The target is a bacteriocin immunity protein from Streptococcus.

Target sequence: MPQSKNEQDKKVLSVVQELSQLLIGYKYDEAWGKAGELSGLLKNTESLTLPSYMLDMLKQHLKSYYYQQEQVNKSHKAQLAIGHKLEDFQ

Starting nanobody, numbered sequentially along the chain: EVQLVESGGGVVQPGRSLRLSCAASGFTFSNYGMHWVRQAPGKGLEWIGNILALDFISYNPSLKSLVTISRDDSTNTLYLQMNSLRAEDTAIYYCARDGKYSPRIEYWGKGTLVTVSS

Computed backbone of the complex, before any changes:
Amino acid sequence: MPQSKNEQDKKVLSVVQELSQLLIGYKYDEAWGKAGELSGLLKNTESLTLPSYMLDMLKQHLKSYYYQQEQVNKSHKAQLAIGHKLEDFQ
Amino acid sequence: EVQLVESGGGVVQPGRSLRLSCAASGFTFSNYGMHWVRQAPGKGLEWIGNILALDFISYNPSLKSLVTISRDDSTNTLYLQMNSLRAEDTAIYYCARDGKYSPRIEYWGKGTLVTVSS
Repeated sequence: MPQSKNEQDKKVLSVVQELSQLLIGYKYDEAWGKAGELSGLLKNTESLTLPSYMLDMLKQHLKSYYYQQEQVNKSHKAQLAIGHKLEDFQ
Repeated sequence: EVQLVESGGGVVQPGRSLRLSCAASGFTFSNYGMHWVRQAPGKGLEWIGNILALDFISYNPSLKSLVTISRDDSTNTLYLQMNSLRAEDTAIYYCARDGKYSPRIEYWGKGTLVTVSS
């Protein structure tokens, strides 16, 4: 069955609400997964009828979120940069 | 099953450019962050950079001027563009994906060999 644009809009808004609740609840691992899901939905704007200002605002908030996560996760990348063996990452 | 298959490696002369590809399958590609990592002969792993969902990109500072990471979510493909290659860039280059619940690398490709030699 063809997927309506209203169903995709509802999915975006639902995922935004879920992400917000996970962050308020300090559930950072689940928030990482939910942010990925939201990011995927926002990449395919052709299926969305939400206003472009709202989509832009959501994308900017996700980019800010990712910037903050990259600052927190720098120690993991430093370990890779100092040459751990491949099996140490499994 | 998550699969990551690198291609585009080979022998290349110093000073030249090379673009590597990583074909991804078995997961919703656009939802995940992707990484490039390399390992020179007899050396440890060196993180090159990543590109997260929504194309947020970070690079190893020592390589930032030499590499460009991009992705095409419509073809499930990750790219690494390398410029001004040097003999020290000889390495196996790996494509990798972060976790569903973690920004840590959880899945690795089998790698593609790049040899920079005159």

All structures and effects on binding described here are computed predictions, not laboratory measurements.

The first mutant is N50L/F56P, and its predicted binding is far worse than that of the starting design. In the binder's CDR2, N50 originally hydrogen bonds to target E70, while F56 rests against target Y66, Y67 and E70. The mutant cannot be placed reliably on the target. Losing a polar partner for E70, losing an aromatic ring or constraining the backbone with proline could each contribute. The starting design remains the parent sequence, the one on which the next mutant is built.

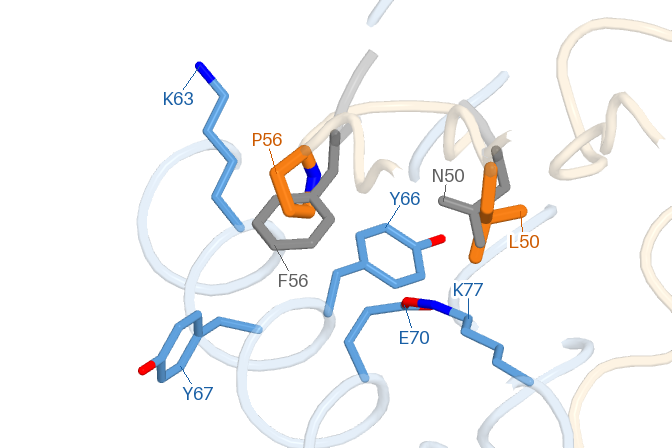
N50L/F56P laid onto the starting pose near target Y66, Y67 and E70, with old side chains gray, new ones orange and target residues blue. Dashes in these pictures mark polar contacts in a single prediction; some don't hold up in repeat predictions, and the text doesn't count them.

The Y101L mutant is predicted to bind worse than the parent sequence. Tyrosine at this CDR3 position lies against target D29, and leucine touches the same residue. The contacts therefore do not explain the decline, although a ring bearing a hydroxyl may suit an acidic neighbor better than a purely aliphatic side chain.

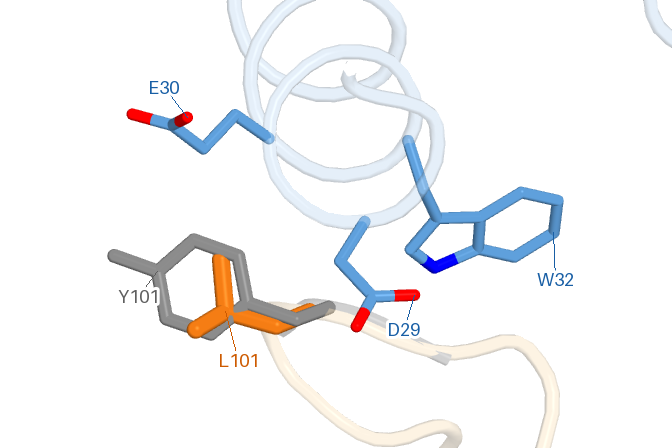
Y101L beside target D29, E30 and W32.

If we introduce Y101K/R104G, we see much looser binding in the prediction. In the parent sequence, binder Y101 meets target D29, and R104, also in CDR3, has no consistent partner. Lysine might seem a natural match for aspartate, but the modelled complex is too uncertain to show any pairing. Glycine could also make the loop more flexible, and the two effects cannot be separated.

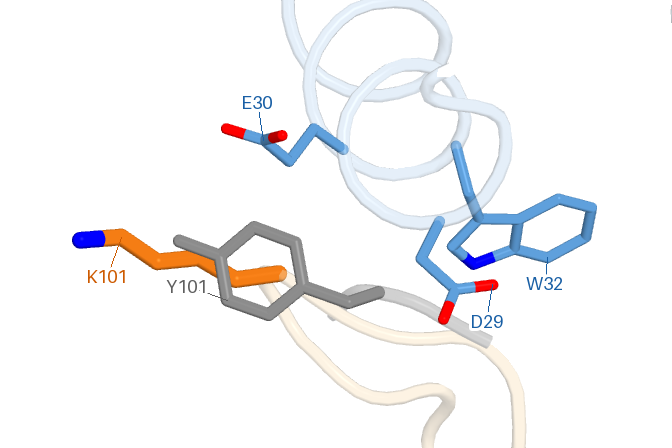
The Y101K site with target D29, E30 and W32.

With L52Y, predicted binding improves. Leucine at this CDR2 position contacts target Y66 and E70. Tyrosine keeps the Y66 contact, reaches target W32 and hydrogen bonds to E70, which suggests that the site rewards an aromatic ring with a polar tip. Elsewhere, binder N50 gains a hydrogen bond to target K77 and binder L54 meets Y66, although binder R71 comes close to the similarly charged target K43. L52Y joins the parent sequence.

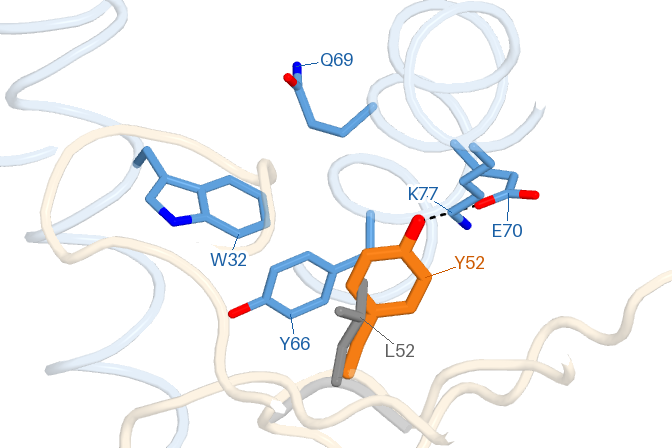
L52Y among target W32, Y66, E70 and K77.

The G99I mutant is expected to bind far worse. Binder G99 in CDR3 makes a backbone hydrogen bond to target W32, and no dependable binding orientation emerges once it is replaced. A bulky, branched side chain may block this close approach or disfavor a backbone shape that glycine adopts easily.

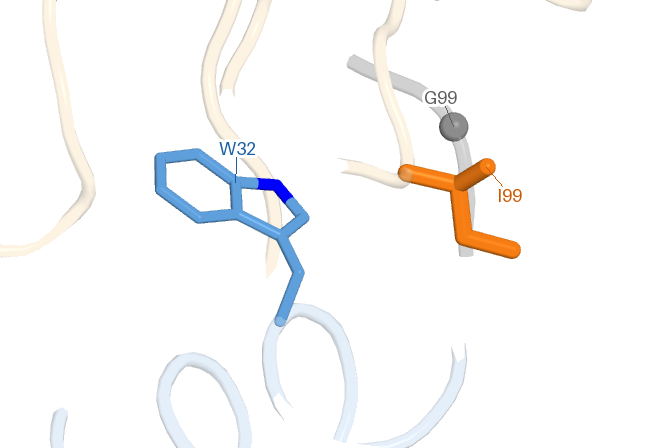
G99I next to target W32.

Introducing S58F/I105W gives looser modelled binding. In CDR2, S58 hydrogen bonds to target E70, whereas phenylalanine leans against target Y67 and E70. In CDR3, the backbone hydrogen bond from I105 to target H76 gives way to a tryptophan contact with target L80. New interactions elsewhere, including a hydrogen bond from binder Y52 to target N73, do not compensate. Trading hydrogen bonds for bulk may be the cost, but neither substitution is tested alone.

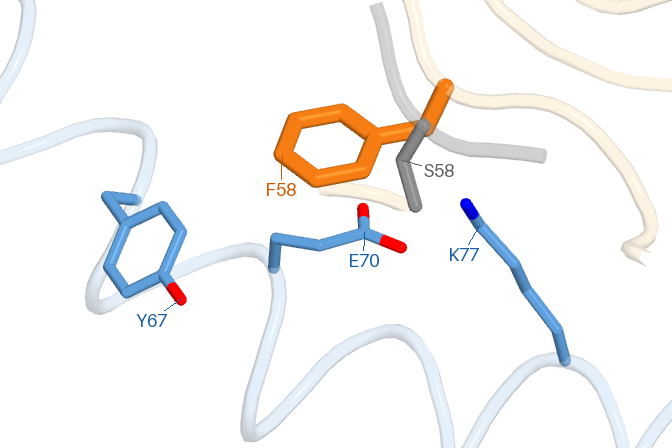
S58F with target Y67, E70 and K77.

For A53P, the computed result is that binding improves. In the parent sequence, this CDR2 alanine makes a backbone hydrogen bond to target K43; proline instead sits against target S39 and Y66. The approach of binder R71 to K43 disappears, as does the contact of binder L54 with Y66, and framework L45 meets target H84. Proline may steady the loop in a shape that fits the target helices, and reduced charge repulsion may also help. The parent sequence now carries L52Y/A53P.

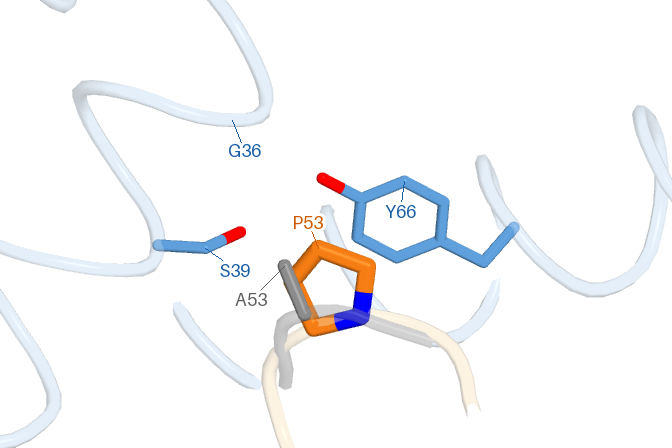
A53P beside target G36, S39 and Y66.

The Y52L mutant, a reversion, is predicted to bind worse. Binder Y52 now touches target W32, Y66 and E70 and hydrogen bonds to E70 and N73. Leucine still meets Y66 and E70 but loses W32 and the hydrogen bonds, while framework W47 loses contact with target L80. The advantage of tyrosine thus persists with proline beside it.

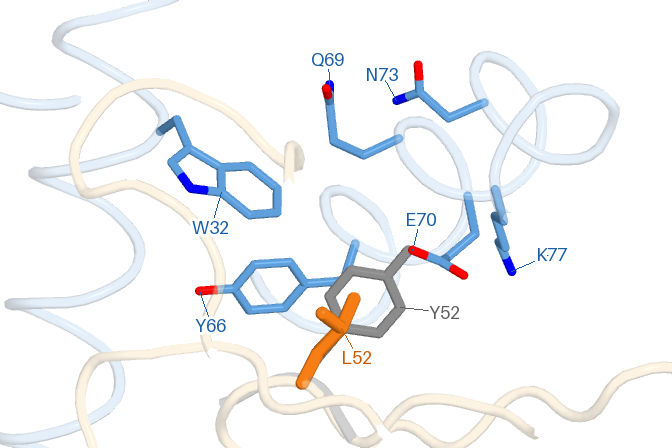
Y52L among target W32, Y66, E70 and N73.

If we introduce D55E/Y101W, the prediction shows looser binding. Binder D55 in CDR2 forms a salt bridge with target K43, but glutamate finds no lasting partner despite having the same charge. Tryptophan at binder position 101 extends the contact from target D29 to E30 and G33, and binder Y52 gains a hydrogen bond to target K77. The lost salt bridge is a plausible cause, though the larger ring may carry its own penalty.

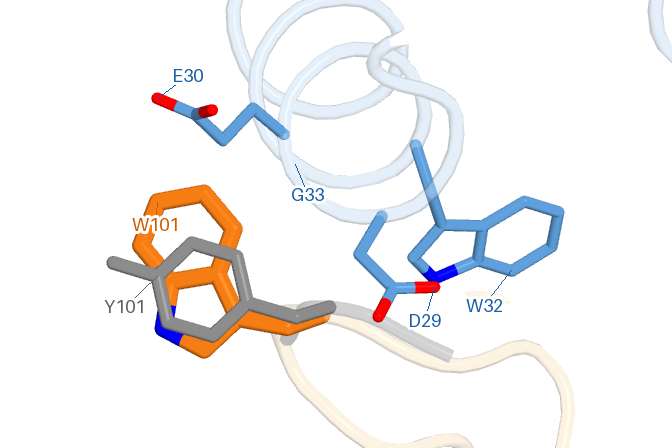
Y101W with target D29, E30, W32 and G33.

In the case of D98F, predicted binding holds about level. Both aspartate and phenylalanine at this CDR3 position lie against target W32. Meanwhile, framework L45, W47 and Y94 lose their respective contacts with target H84, L80 and L86. Any benefit from pairing aromatic rings may be offset by those losses, and the parent sequence keeps D98.

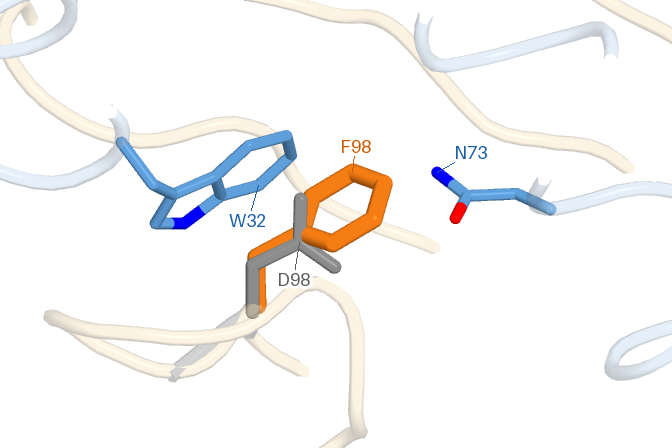
D98F near target W32 and N73.

The Y52F/S102P mutant is computed to bind far worse. Its position on the target is unresolved, so only the parent's contacts offer clues. Phenylalanine lacks the hydroxyl with which binder Y52 can bond to target E70 and N73. Proline removes the amide hydrogen at CDR3 position 102 and restricts a backbone that hydrogen bonds to target W32. Either change, or both, could be responsible.

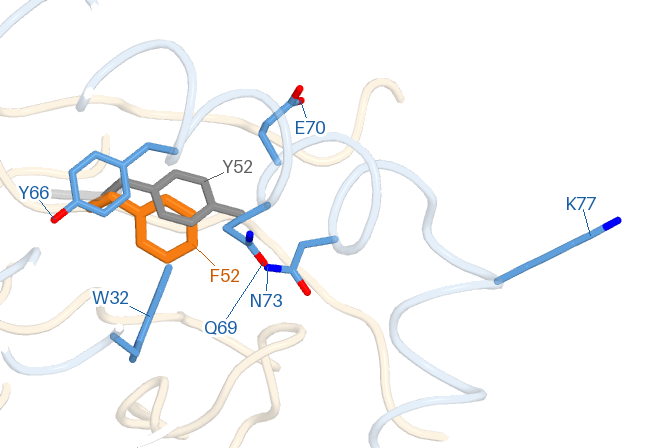
The Y52F site with target W32, Y66, E70 and N73.

Introducing Y52N loosens predicted binding. Asparagine retains only the contact with target Y66, giving up those of tyrosine with target W32, E70 and N73. The surrounding CDR2 contacts also shift, with binder F56 leaving target Y66 and Y67 for K63. Polarity alone appears insufficient here, probably because asparagine lacks the reach and flat surface of tyrosine.

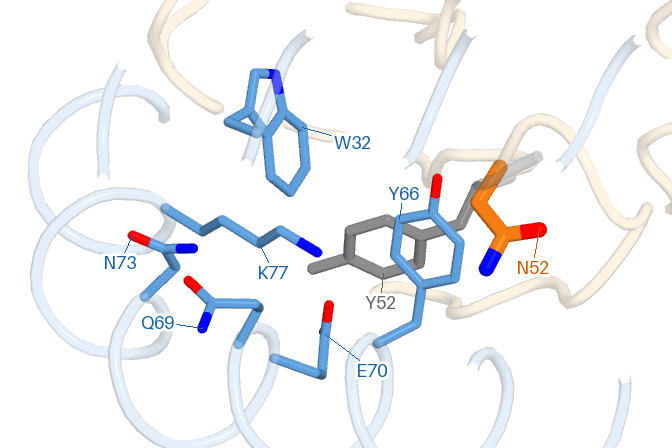
Y52N among target W32, Y66, E70 and N73.

With N31T/Y52E, modelled binding worsens sharply. Threonine in CDR1 touches target G36, as asparagine does. Glutamate at binder position 52 stays against target Y66 but loses the W32 contact and the hydrogen bonds of tyrosine, and it brings a negative charge close to target E70. Binder N50 gains a hydrogen bond to E70 without rescuing the result. Repulsion added to the loss of the ring is the likelier explanation, although N31T may contribute.

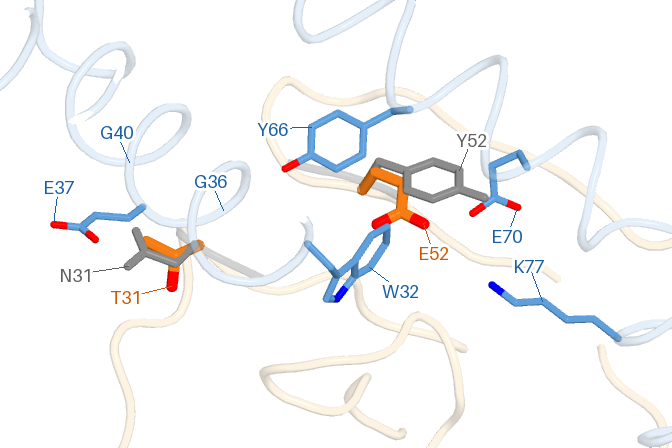
N31T/Y52E with target W32, G36, Y66 and E70.

The D55E/S102I mutant is expected to bind worse. Glutamate again fails to keep the salt bridge between binder D55 and target K43, suggesting that this pairing depends on side-chain length. In CDR3, isoleucine only grazes target W32, to which serine makes a backbone hydrogen bond. Neighboring binder P103 exchanges its packing against target N73 for a backbone hydrogen bond. Both substitutions remove a polar interaction, so the decline cannot be assigned to one.

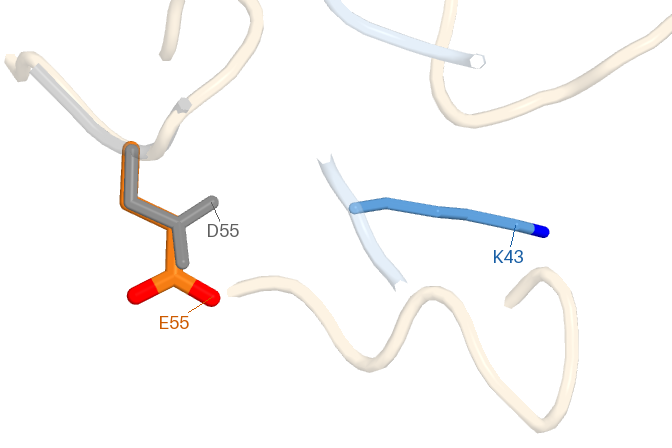
D55E beside target K43.

If we introduce H35W/L54Q, predicted binding becomes much looser. In the parent sequence, H35 in CDR1 only just reaches target K77, while L54 in CDR2 nestles among target S39, K59, L62 and K63. The mutant yields no trustworthy arrangement of the complex. Glutamine may be too polar for a patch formed partly by leucine and the hydrocarbon stems of lysines, but this mutant does not distinguish its effect from that of tryptophan.

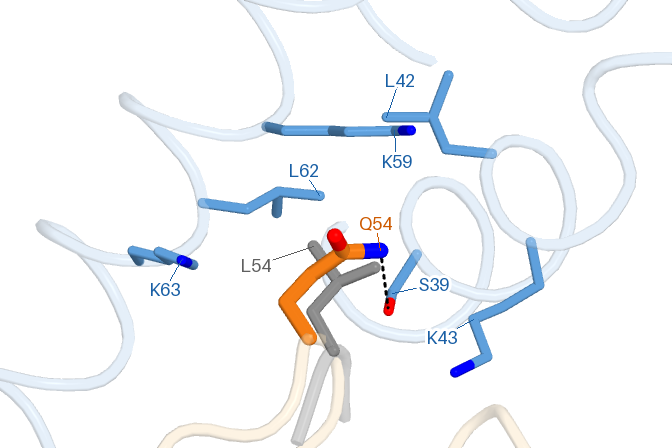
The L54Q site with target S39, K59, L62 and K63.

For L54W, computed binding worsens greatly. Tryptophan keeps the contacts of leucine with target S39, K59, L62 and K63 and adds L42, K43 and Y66, while binder Y52 gains a hydrogen bond to target K77. These gains do not account for the outcome. One possibility is that the site is sized for leucine and accepts a large ring only with strain.

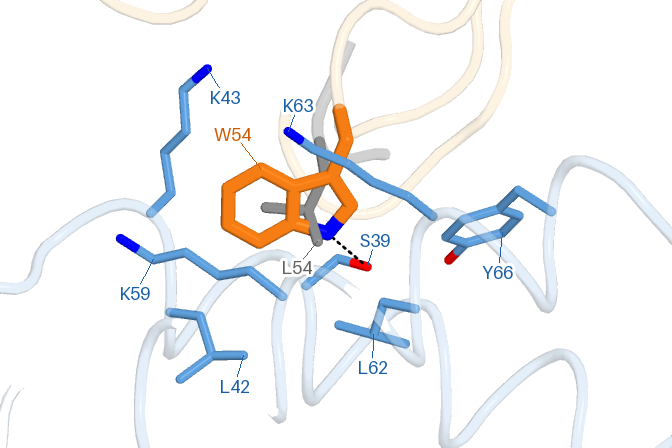
L54W among target S39, L42, K43, K59, L62, K63 and Y66.

The N31E/H35W mutant is predicted to bind better. In CDR1, glutamate keeps the contact of asparagine with target G36 and adds E37. Tryptophan replaces the glancing contact of histidine with packing against target N73, H76, K77 and L80, while framework Y94 loses target L86. Filling space along this helix is a plausible source of the gain, though neither substitution is isolated. The result also points to L54Q as the likelier liability in H35W/L54Q. N31E and H35W both enter the parent sequence.

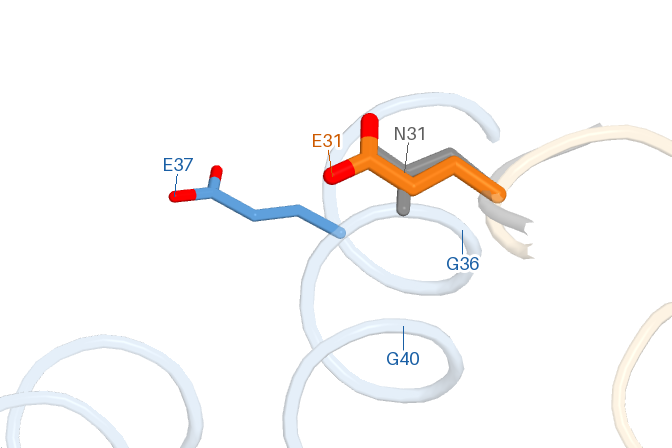
N31E beside target G36, E37 and G40.

Introducing P103F leads to looser binding in the prediction. Phenylalanine at this CDR3 position preserves the contacts of proline with target W32 and N73 and extends to H76 and K77. However, binder R104 and I105 lose their hydrogen bonds to H76, and R104 no longer rests against it. The ring may displace its neighbors, or the loop may need proline to hold its shape.

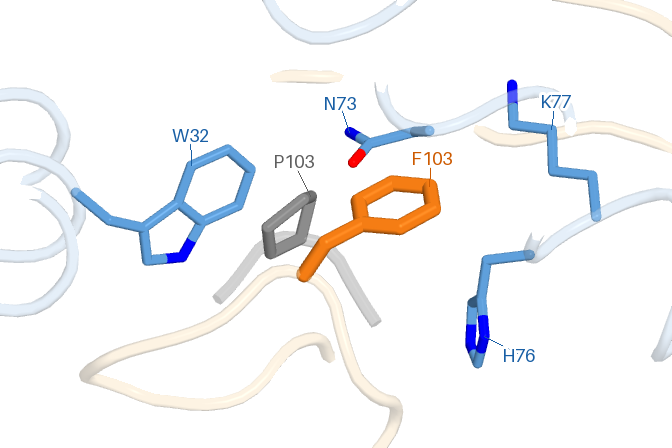
P103F with target W32, N73, H76 and K77.

With E31L/S58T, predicted binding worsens by a large margin. Leucine at binder position 31 keeps target G36 but loses E37. Threonine at binder position 58 preserves the interactions of serine with target E70 but not its hydrogen bond to K77. Binder F56 also loses E70, while framework L45 gains backbone hydrogen bonds to target L80 and A81. The binder may sit somewhat differently, but these modest changes do not readily explain so large a decline.

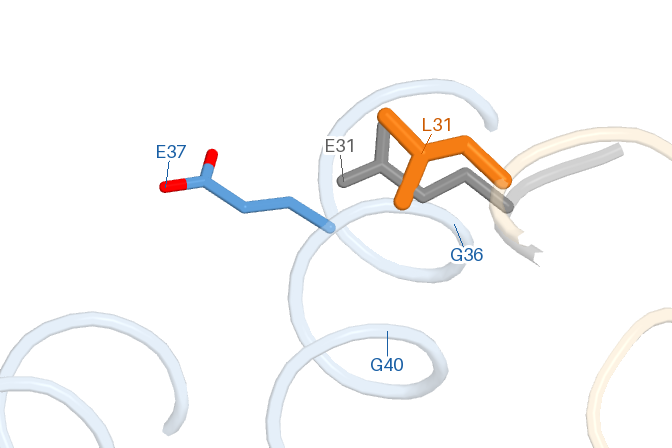
E31L beside target G36, E37 and G40.

The best design overall is N31E/H35W/L52Y/A53P. It is predicted to bind far better than the starting nanobody, and its interface is modelled with confidence.

Final sequence: EVQLVESGGGVVQPGRSLRLSCAASGFTFSEYGMWWVRQAPGKGLEWIGNIYPLDFISYNPSLKSLVTISRDDSTNTLYLQMNSLRAEDTAIYYCARDGKYSPRIEYWGKGTLVTVSS

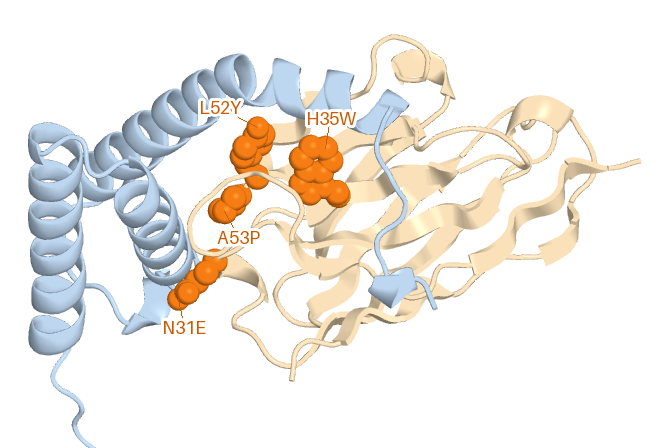
The whole final complex, with the target pale blue, the binder pale orange and the side chains of N31E/H35W/L52Y/A53P as orange spheres.

The predictions favor a binder whose CDR2 fits closely around target Y66 and E70. The clearest preference is for tyrosine at binder position 52, where the ring meets target W32 and Y66 and the hydroxyl can bond to E70 and N73. Proline is favored over alanine at position 53, and a medium-sized hydrophobic residue, leucine, at 54. Evidence from paired substitutions also supports keeping binder D55 for its salt bridge to target K43, aromatic F56 against target Y66 and Y67, and the small polar N50 and S58 near target E70 and K77.

In CDR1, the predictions favor E31 and W35 together, with the large ring lying along the target helix from N73 to L80. In CDR3, they favor retaining G99, Y101, S102 and P103, in a loop whose backbone bonds to target W32, G33 and H76; position 98 accepts either aspartate or phenylalanine. They disfavor a shorter or negatively charged side chain at binder position 52, added bulk at 54, 99 or 103, and changes that enlarge the contact surface at the expense of established hydrogen bonds or the salt bridge to K43.